Engineer: The target is a SinR family protein from Eubacteriales: MKSYLISYDINRNNKNIYDLHKVIKDCSYEDTWVQCFHNLWIIKSEHDINRIYESIKDVLDANDCFLVVEITNNCDGWLETNIWDYINNTVFK

The starting minibinder is: NSGELTDDEVFEIYMDVLMRASDGPRLFETDKQIEALYEEYKAGKISGNEFERRLSVLEAVVEAAEEEAKGKRSRKRGEEEVVNQ

The two are predicted to dock like this:
């Protein structure tokens, strides 16, 4: 399994946001995802980064931007403790 | 209108609640409860008005949990970091 950070810059009022959220969830392994910020997700996935890239690109407009980064458990930040519990115990367990 | 919410109106209400990412973090379990409620509507088990009422209750629970969570932020290694400051 690999873990990914996904971030995007799109118009929130566009119905594409719903399709984007669904694609991100569908890319996750057994619904192993967390949305940390309105535009930032962490997922566990069995897919390679190219497949995640293509899946996301397919639901966005040409003017929308997004980034997918493979991540490891070597991370830190300032988040709610229940989000850390999920990241530590479910995403990276 | 004197009847029930339309399918489109229910979908927009569902999307609005599901997309409120700026109010705090979203976890699989919270979304699962909201999604399960929408599936009951699609299956004809509840009306659009009942969907909206139950969704408002779930939303209130989520908002209360989010407000509590604002006071519980940490680094990745939570309480050990706080103690060692």
């Amino acid at each position: 399994m690999k873990s990914y950070l996904i971030s995007y810059d799109i118009n929130r009022n566009n119905k594409n946001i719903y399709d984007l959220h669904k694609v991100i969830k569908d890319c996750s392994y057994e619904d192993t995802w967390v949305q940390c910020f309105h535009n930032l997700w962490i997922i566990k996935s069995e897919h390679d980064i190219n497949r995640i890239y293509e899946s996301i690109k397919d639901v966005l407009d040409a003017n929308d931007c997004f980034l997918v980064v493979e991540i490891t458990n070597n991370c830190d930040g300032w988040l709610e403790t229940n989000i850390w519990d999920y990241i530590n115990n479910t995403v990276f367990k | 209108n004197s009847g029930e919410l339309t399918d489109d109106e229910v979908f927009e209400i569902y999307m609005d609640v599901l997309m409120r990412a700026s109010d705090g973090p979203r976890l699989f379990e919270t979304d699962k409860q909201i999604e399960a409620l929408y599936e009951e509507y699609k299956a004809g088990k509840i009306s659009g008005n009942e969907f909206e009422r139950r969704l408002s209750v779930l939303e209130a629970v989520v908002e209360a949990a989010e407000e509590e969570a604002k006071g519980k932020r940490s680094r990745k290694r939570g309480e050990e970091e706080v103690v060692n400051q």

Analyst: All structures and binding changes here are predictions, not measurements.

Engineer: The first step changes binder methionine 19 to phenylalanine, in helix 1. What happens?

Analyst: The starting design cannot be placed reliably on the target, so the methionine's contacts are unknown. Predicted binding is about the same, and the placement stays uncertain. Methionine remains.

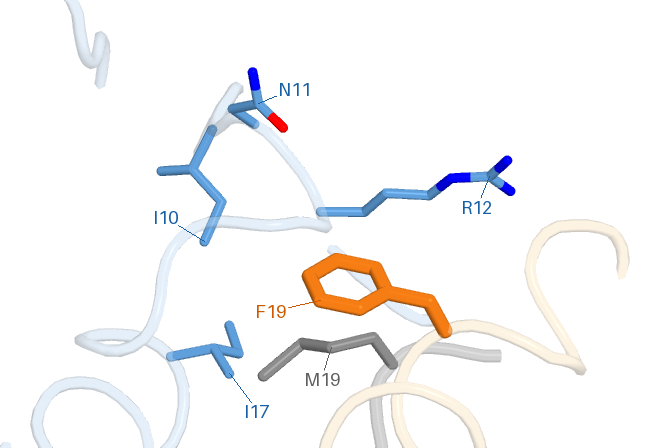
Methionine 19 to phenylalanine near target Arg12 and Ile17, with the old binder overlaid on the new pose, the old side chain gray, the new orange and target residues blue. In every panel, a dashed line is a polar contact in that particular model; a bond that most other predictions lack is treated as absent in the text.

Engineer: What about aspartate 23 to arginine, in the same helix?

Analyst: The aspartate's contacts are also unknown. Predicted binding is stronger, making this the best design so far. The binder now has a defined pose, with Arg23 hydrogen-bonding to the backbone of target Cys36 and forming a salt bridge with target Glu80. A long, positive side chain probably suits that acidic neighbor.

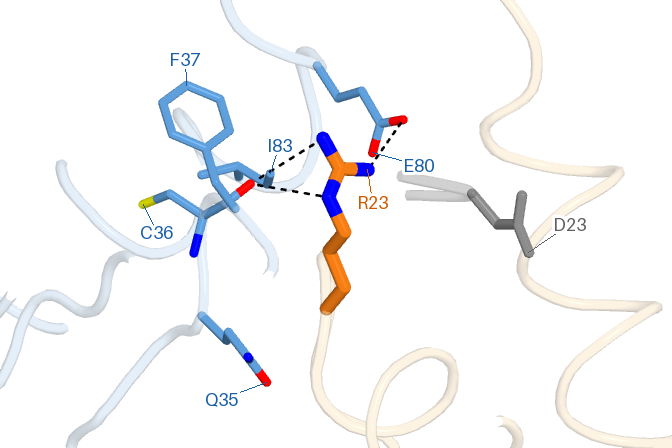
Aspartate 23 to arginine near target Cys36 and Glu80, with the old binder overlaid on the new pose.

Engineer: And lysine 76 to leucine, in the loop after helix 3?

Analyst: The lysine hydrogen-bonds to target Asn73 and Asn88 and lies against Cys75, Asp76 and Trp84. The mutation is computed to be unfavorable and is dropped. The pose becomes uncertain again, perhaps because leucine's side chain cannot make those hydrogen bonds.

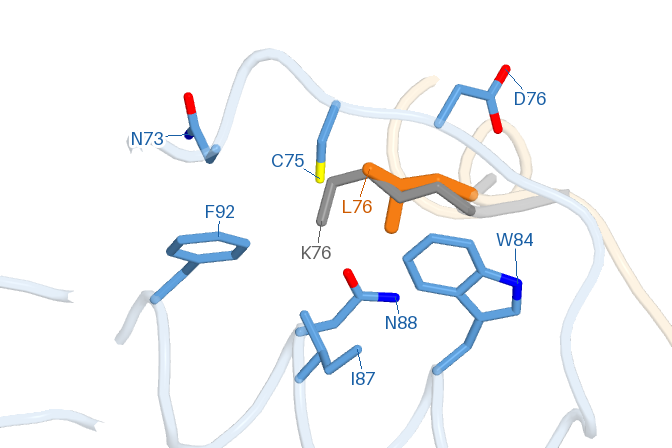
Lysine 76 to leucine beside target Asn73, Asp76, Trp84 and Asn88.

Engineer: How does alanine 69 to asparagine fare, in helix 3?

Analyst: The alanine only grazes target Asn82. The mutation is predicted to be helpful and is kept. Asparagine rests against Asn82, and its extra reach may outweigh a contact lost between binder Phe11 and target Lys15.

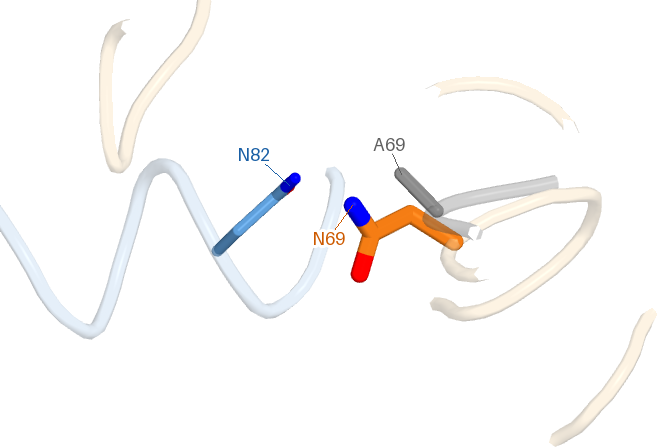
Alanine 69 to asparagine beside target Asn82.

Engineer: What does methionine 19 to glutamate do?

Analyst: The methionine now sits against target His21 and His38. This is predicted to boost binding and carries forward. Glutamate retains both contacts, adding a hydrogen bond to His38 and a salt bridge with target Arg12. This polar, basic patch seems to prefer an acid, even though binder Arg26 loses its bonds to target Asp31.

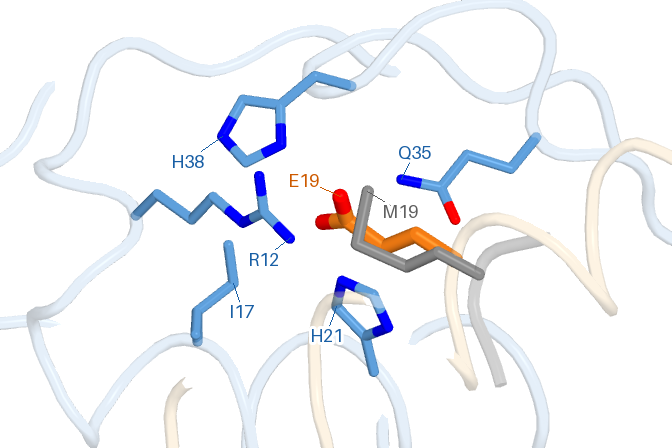
Methionine 19 to glutamate among target Arg12, His21 and His38.

Engineer: Next is serine 74 to threonine, in the binder's tail loop.

Analyst: The serine's backbone hydrogen-bonds to target Leu79 and Trp84. Predicted binding is weaker, so serine stays. Threonine preserves those bonds and adds packing against target Thr81 and Trp84, but binder Arg23 loses its links to target Cys36 and Glu80. Branching next to the backbone may disturb how the binder sits.

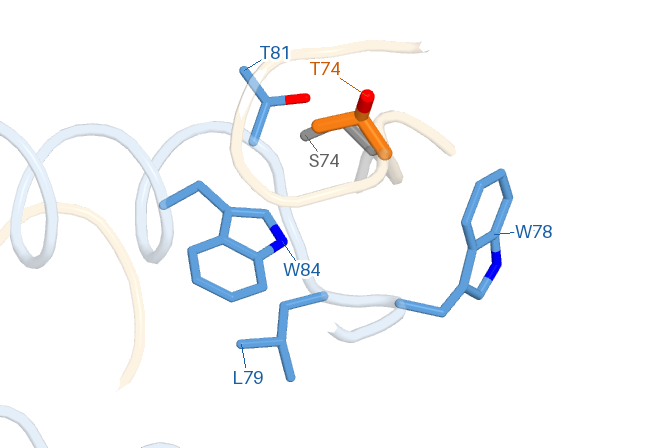
Serine 74 to threonine near target Leu79, Thr81 and Trp84.

Engineer: And the binder's aspartate 31 to asparagine, in helix 2?

Analyst: The aspartate forms a salt bridge with target Lys25 and leans on Trp33. The change is computed to be favorable and is retained. Asparagine hydrogen-bonds to Lys25 and still touches Trp33. Binder Ser22 gains a backbone hydrogen bond with target Gln35, which may help offset the salt bridges lost here and at binder Arg23.

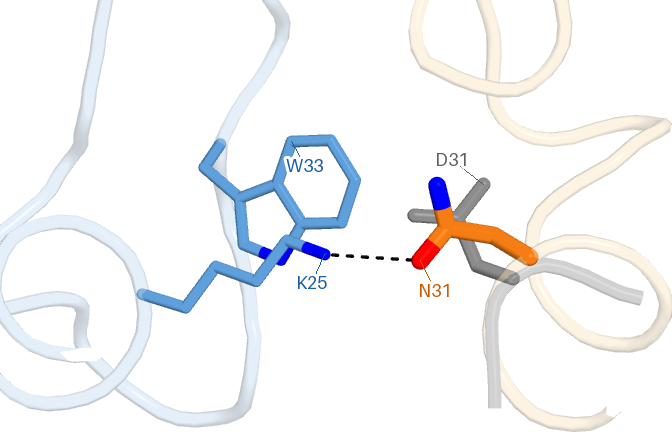
Binder aspartate 31 to asparagine beside target Lys25 and Trp33.

Engineer: What about tyrosine 14 to phenylalanine, in helix 1?

Analyst: The tyrosine lies against target Tyr18. Predicted binding is stronger, giving a new best design so far. Phenylalanine holds that contact, and binder Met15 and Leu18 now reach Tyr18 too. Removing the hydroxyl probably lets a snugger hydrophobic cluster form.

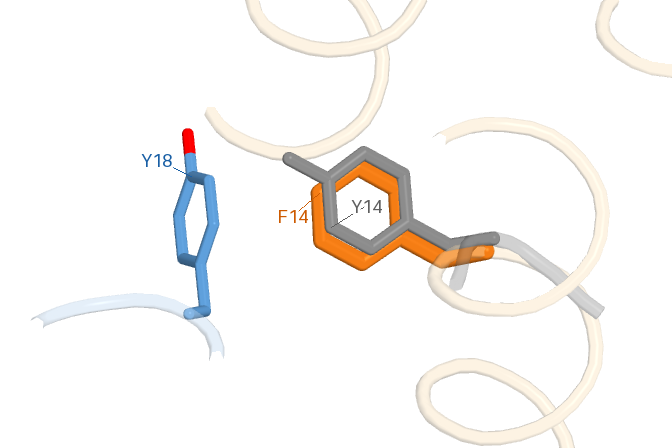
Tyrosine 14 to phenylalanine beside target Tyr18.

Engineer: The next step pairs glutamate 35 to lysine, in helix 2, with arginine 75 to lysine, in the tail.

Analyst: The glutamate touches target Tyr18 and forms a salt bridge with Lys25, while the arginine pairs with target Asp76 and rests on Trp78. Predicted binding is far weaker, and neither is kept. Binder Lys75 preserves its contacts, whereas Lys35 puts a positive charge near target Lys25. That repulsion is a plausible cause, but the two mutations are not tested separately.

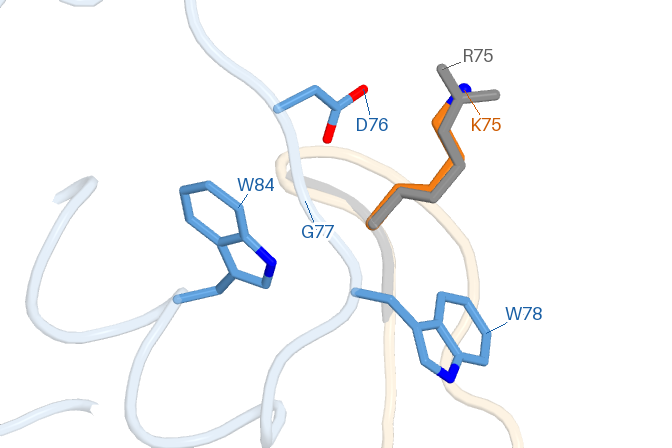
Arginine 75 to lysine near target Asp76 and Trp78.

Engineer: How about phenylalanine 11 to proline, in helix 1?

Analyst: The ring covers target Lys15, Ile17 and Tyr18. The mutation is predicted to be harmful and is discarded. Proline merely brushes target Asn14, and binder Asp8 loses its salt bridge with Lys15. Lost packing probably matters, and proline may also distort the helix.

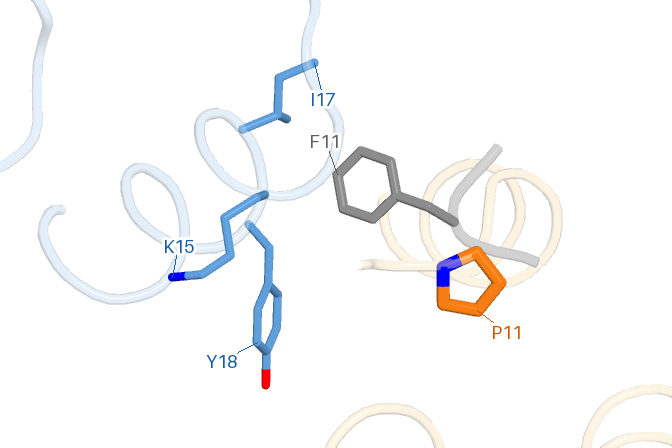
Phenylalanine 11 to proline near target Lys15, Ile17 and Tyr18.

Engineer: And serine 74 to valine?

Analyst: Besides its backbone bonds, the serine now hydrogen-bonds to target Thr81. Valine is predicted to diminish binding, so serine remains. The backbone bonds survive, but simple packing replaces the bond to Thr81. Since threonine has a hydroxyl and also fares worse, their shared branching is the likelier problem.

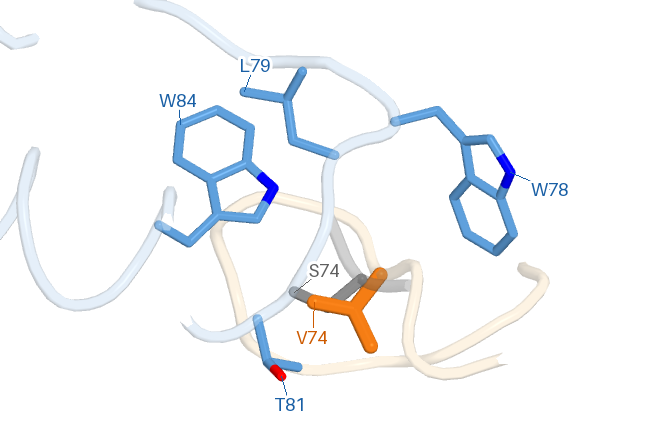
Serine 74 to valine near target Leu79, Thr81 and Trp84.

Engineer: What comes of lysine 32 to arginine, in helix 2?

Analyst: The lysine forms a salt bridge with target Asp31. The swap is predicted to be harmless, but brings no gain and is not kept. Arginine finds no lasting partner, suggesting that this bridge contributes little.

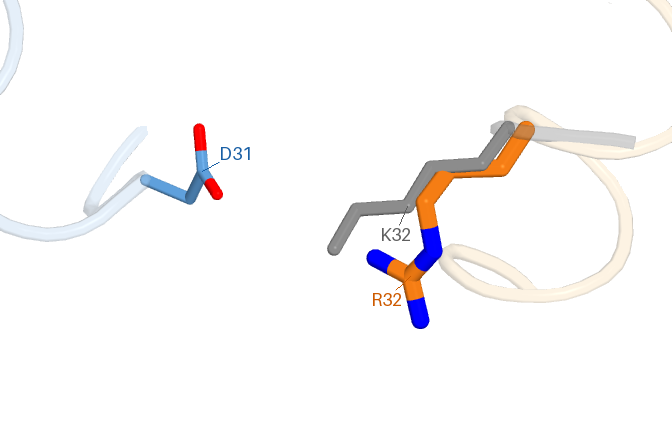
Lysine 32 to arginine near target Asp31.

Engineer: Now two loop mutations together: glycine 24 to tyrosine and arginine 77 to asparagine.

Analyst: The glycine scarcely reaches target Val34 and Asn82, and the arginine has no stable contact. The pair is computed to be favorable, and both carry forward. Binder Tyr24 settles against Asn82, neighboring Pro25 meets target Val34, and binder Asn77 grazes target Asn88. Binder Ser74 loses its bond to target Thr81. Added packing may explain the gain, but neither mutation can be credited alone.

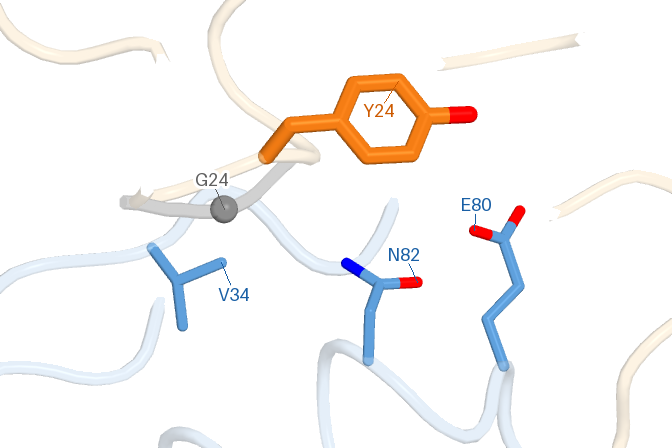
Glycine 24 to tyrosine near target Val34, Glu80 and Asn82.

Engineer: What about arginine 23 to aspartate, restoring the starting residue?

Analyst: Here the arginine bonds to the backbone of target Cys36, again pairs with target Glu80, and hydrogen-bonds through its own backbone to target Asn82. Predicted binding is weaker, so arginine stays. Aspartate makes only glancing contacts, probably being too short and of unsuitable charge.

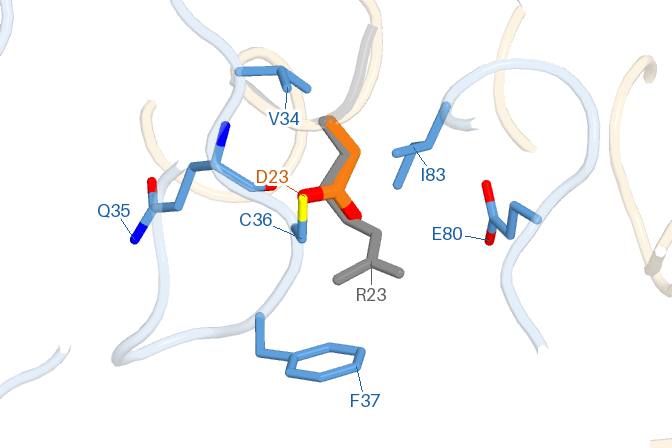
Arginine 23 to aspartate near target Gln35, Cys36 and Glu80.

Engineer: And valine 61 to isoleucine, in helix 3?

Analyst: The valine makes no persistent contact with the target. Predicted binding is essentially unchanged, and valine is retained. Isoleucine does not engage the target either, which likely explains the indifference.

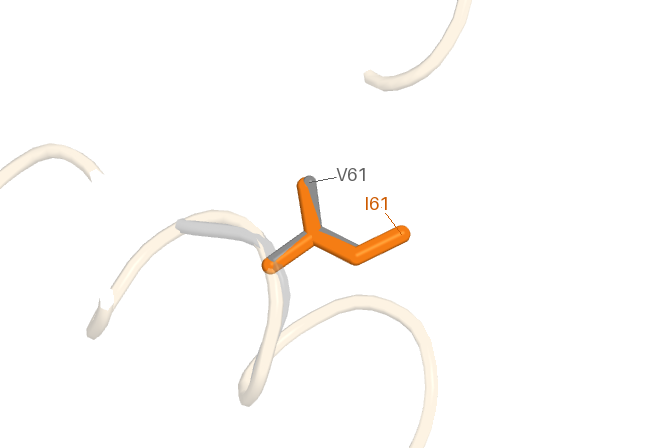
Valine 61 to isoleucine, with no target residue close enough to draw.

Engineer: What about lysine 76 to phenylalanine with glutamate 81 to isoleucine, both in the tail?

Analyst: The lysine still hydrogen-bonds to target Asn73 and Asn88, and the glutamate touches target Trp78. Together the mutations are predicted to diminish binding, and both are dropped. Isoleucine keeps the Trp78 contact, while phenylalanine packs into the lysine's site without bonding to either asparagine. That loss would fit the leucine result, though this step cannot separate the two effects.

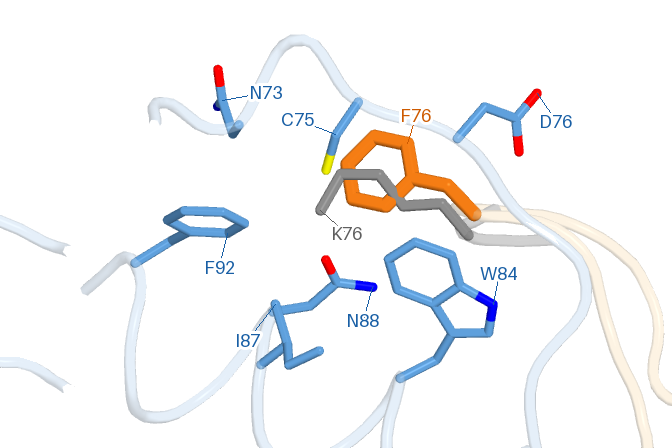
Lysine 76 to phenylalanine beside target Asn73, Asp76, Trp84 and Asn88.

Engineer: Which design is best overall?

Analyst: The one carrying Phe14, Glu19, Arg23, Tyr24, Asn31, Asn69 and Asn77, whose predicted binding is far stronger than the start's: NSGELTDDEVFEIFMDVLERASRYPRLFETNKQIEALYEEYKAGKISGNEFERRLSVLEAVVEAAEEENKGKRSRKNGEEEVVNQ

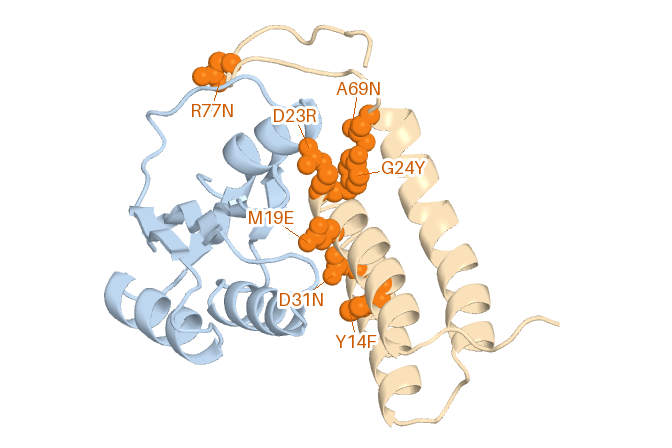
The final complex, with the target pale blue, the binder pale orange and side chains that differ from the start as orange spheres.

Engineer: What does this target want from a binder?

Analyst: The predictions favor hydrophobic side chains around target Tyr18, supplied by binder Phe11, Phe14, Met15 and Leu18. They also favor complementary charges: glutamate at binder position 19 for target Arg12, arginine at 23 for target Glu80, and probably glutamate at 35 for target Lys25. Neutral asparagine does better than aspartate at binder position 31, so not every salt bridge is worth keeping. Target Asn82 appears to welcome packing from binder Asn69 and possibly Tyr24.

In the binder's tail, the predictions favor backbone hydrogen bonds to the target, a small, unbranched serine at 74, and a lysine at 76 that reaches target Asn73 and Asn88. They argue against proline at binder position 11, aspartate at 23, threonine or valine at 74, hydrophobic replacements at 76 and, less certainly, positive charge at 35.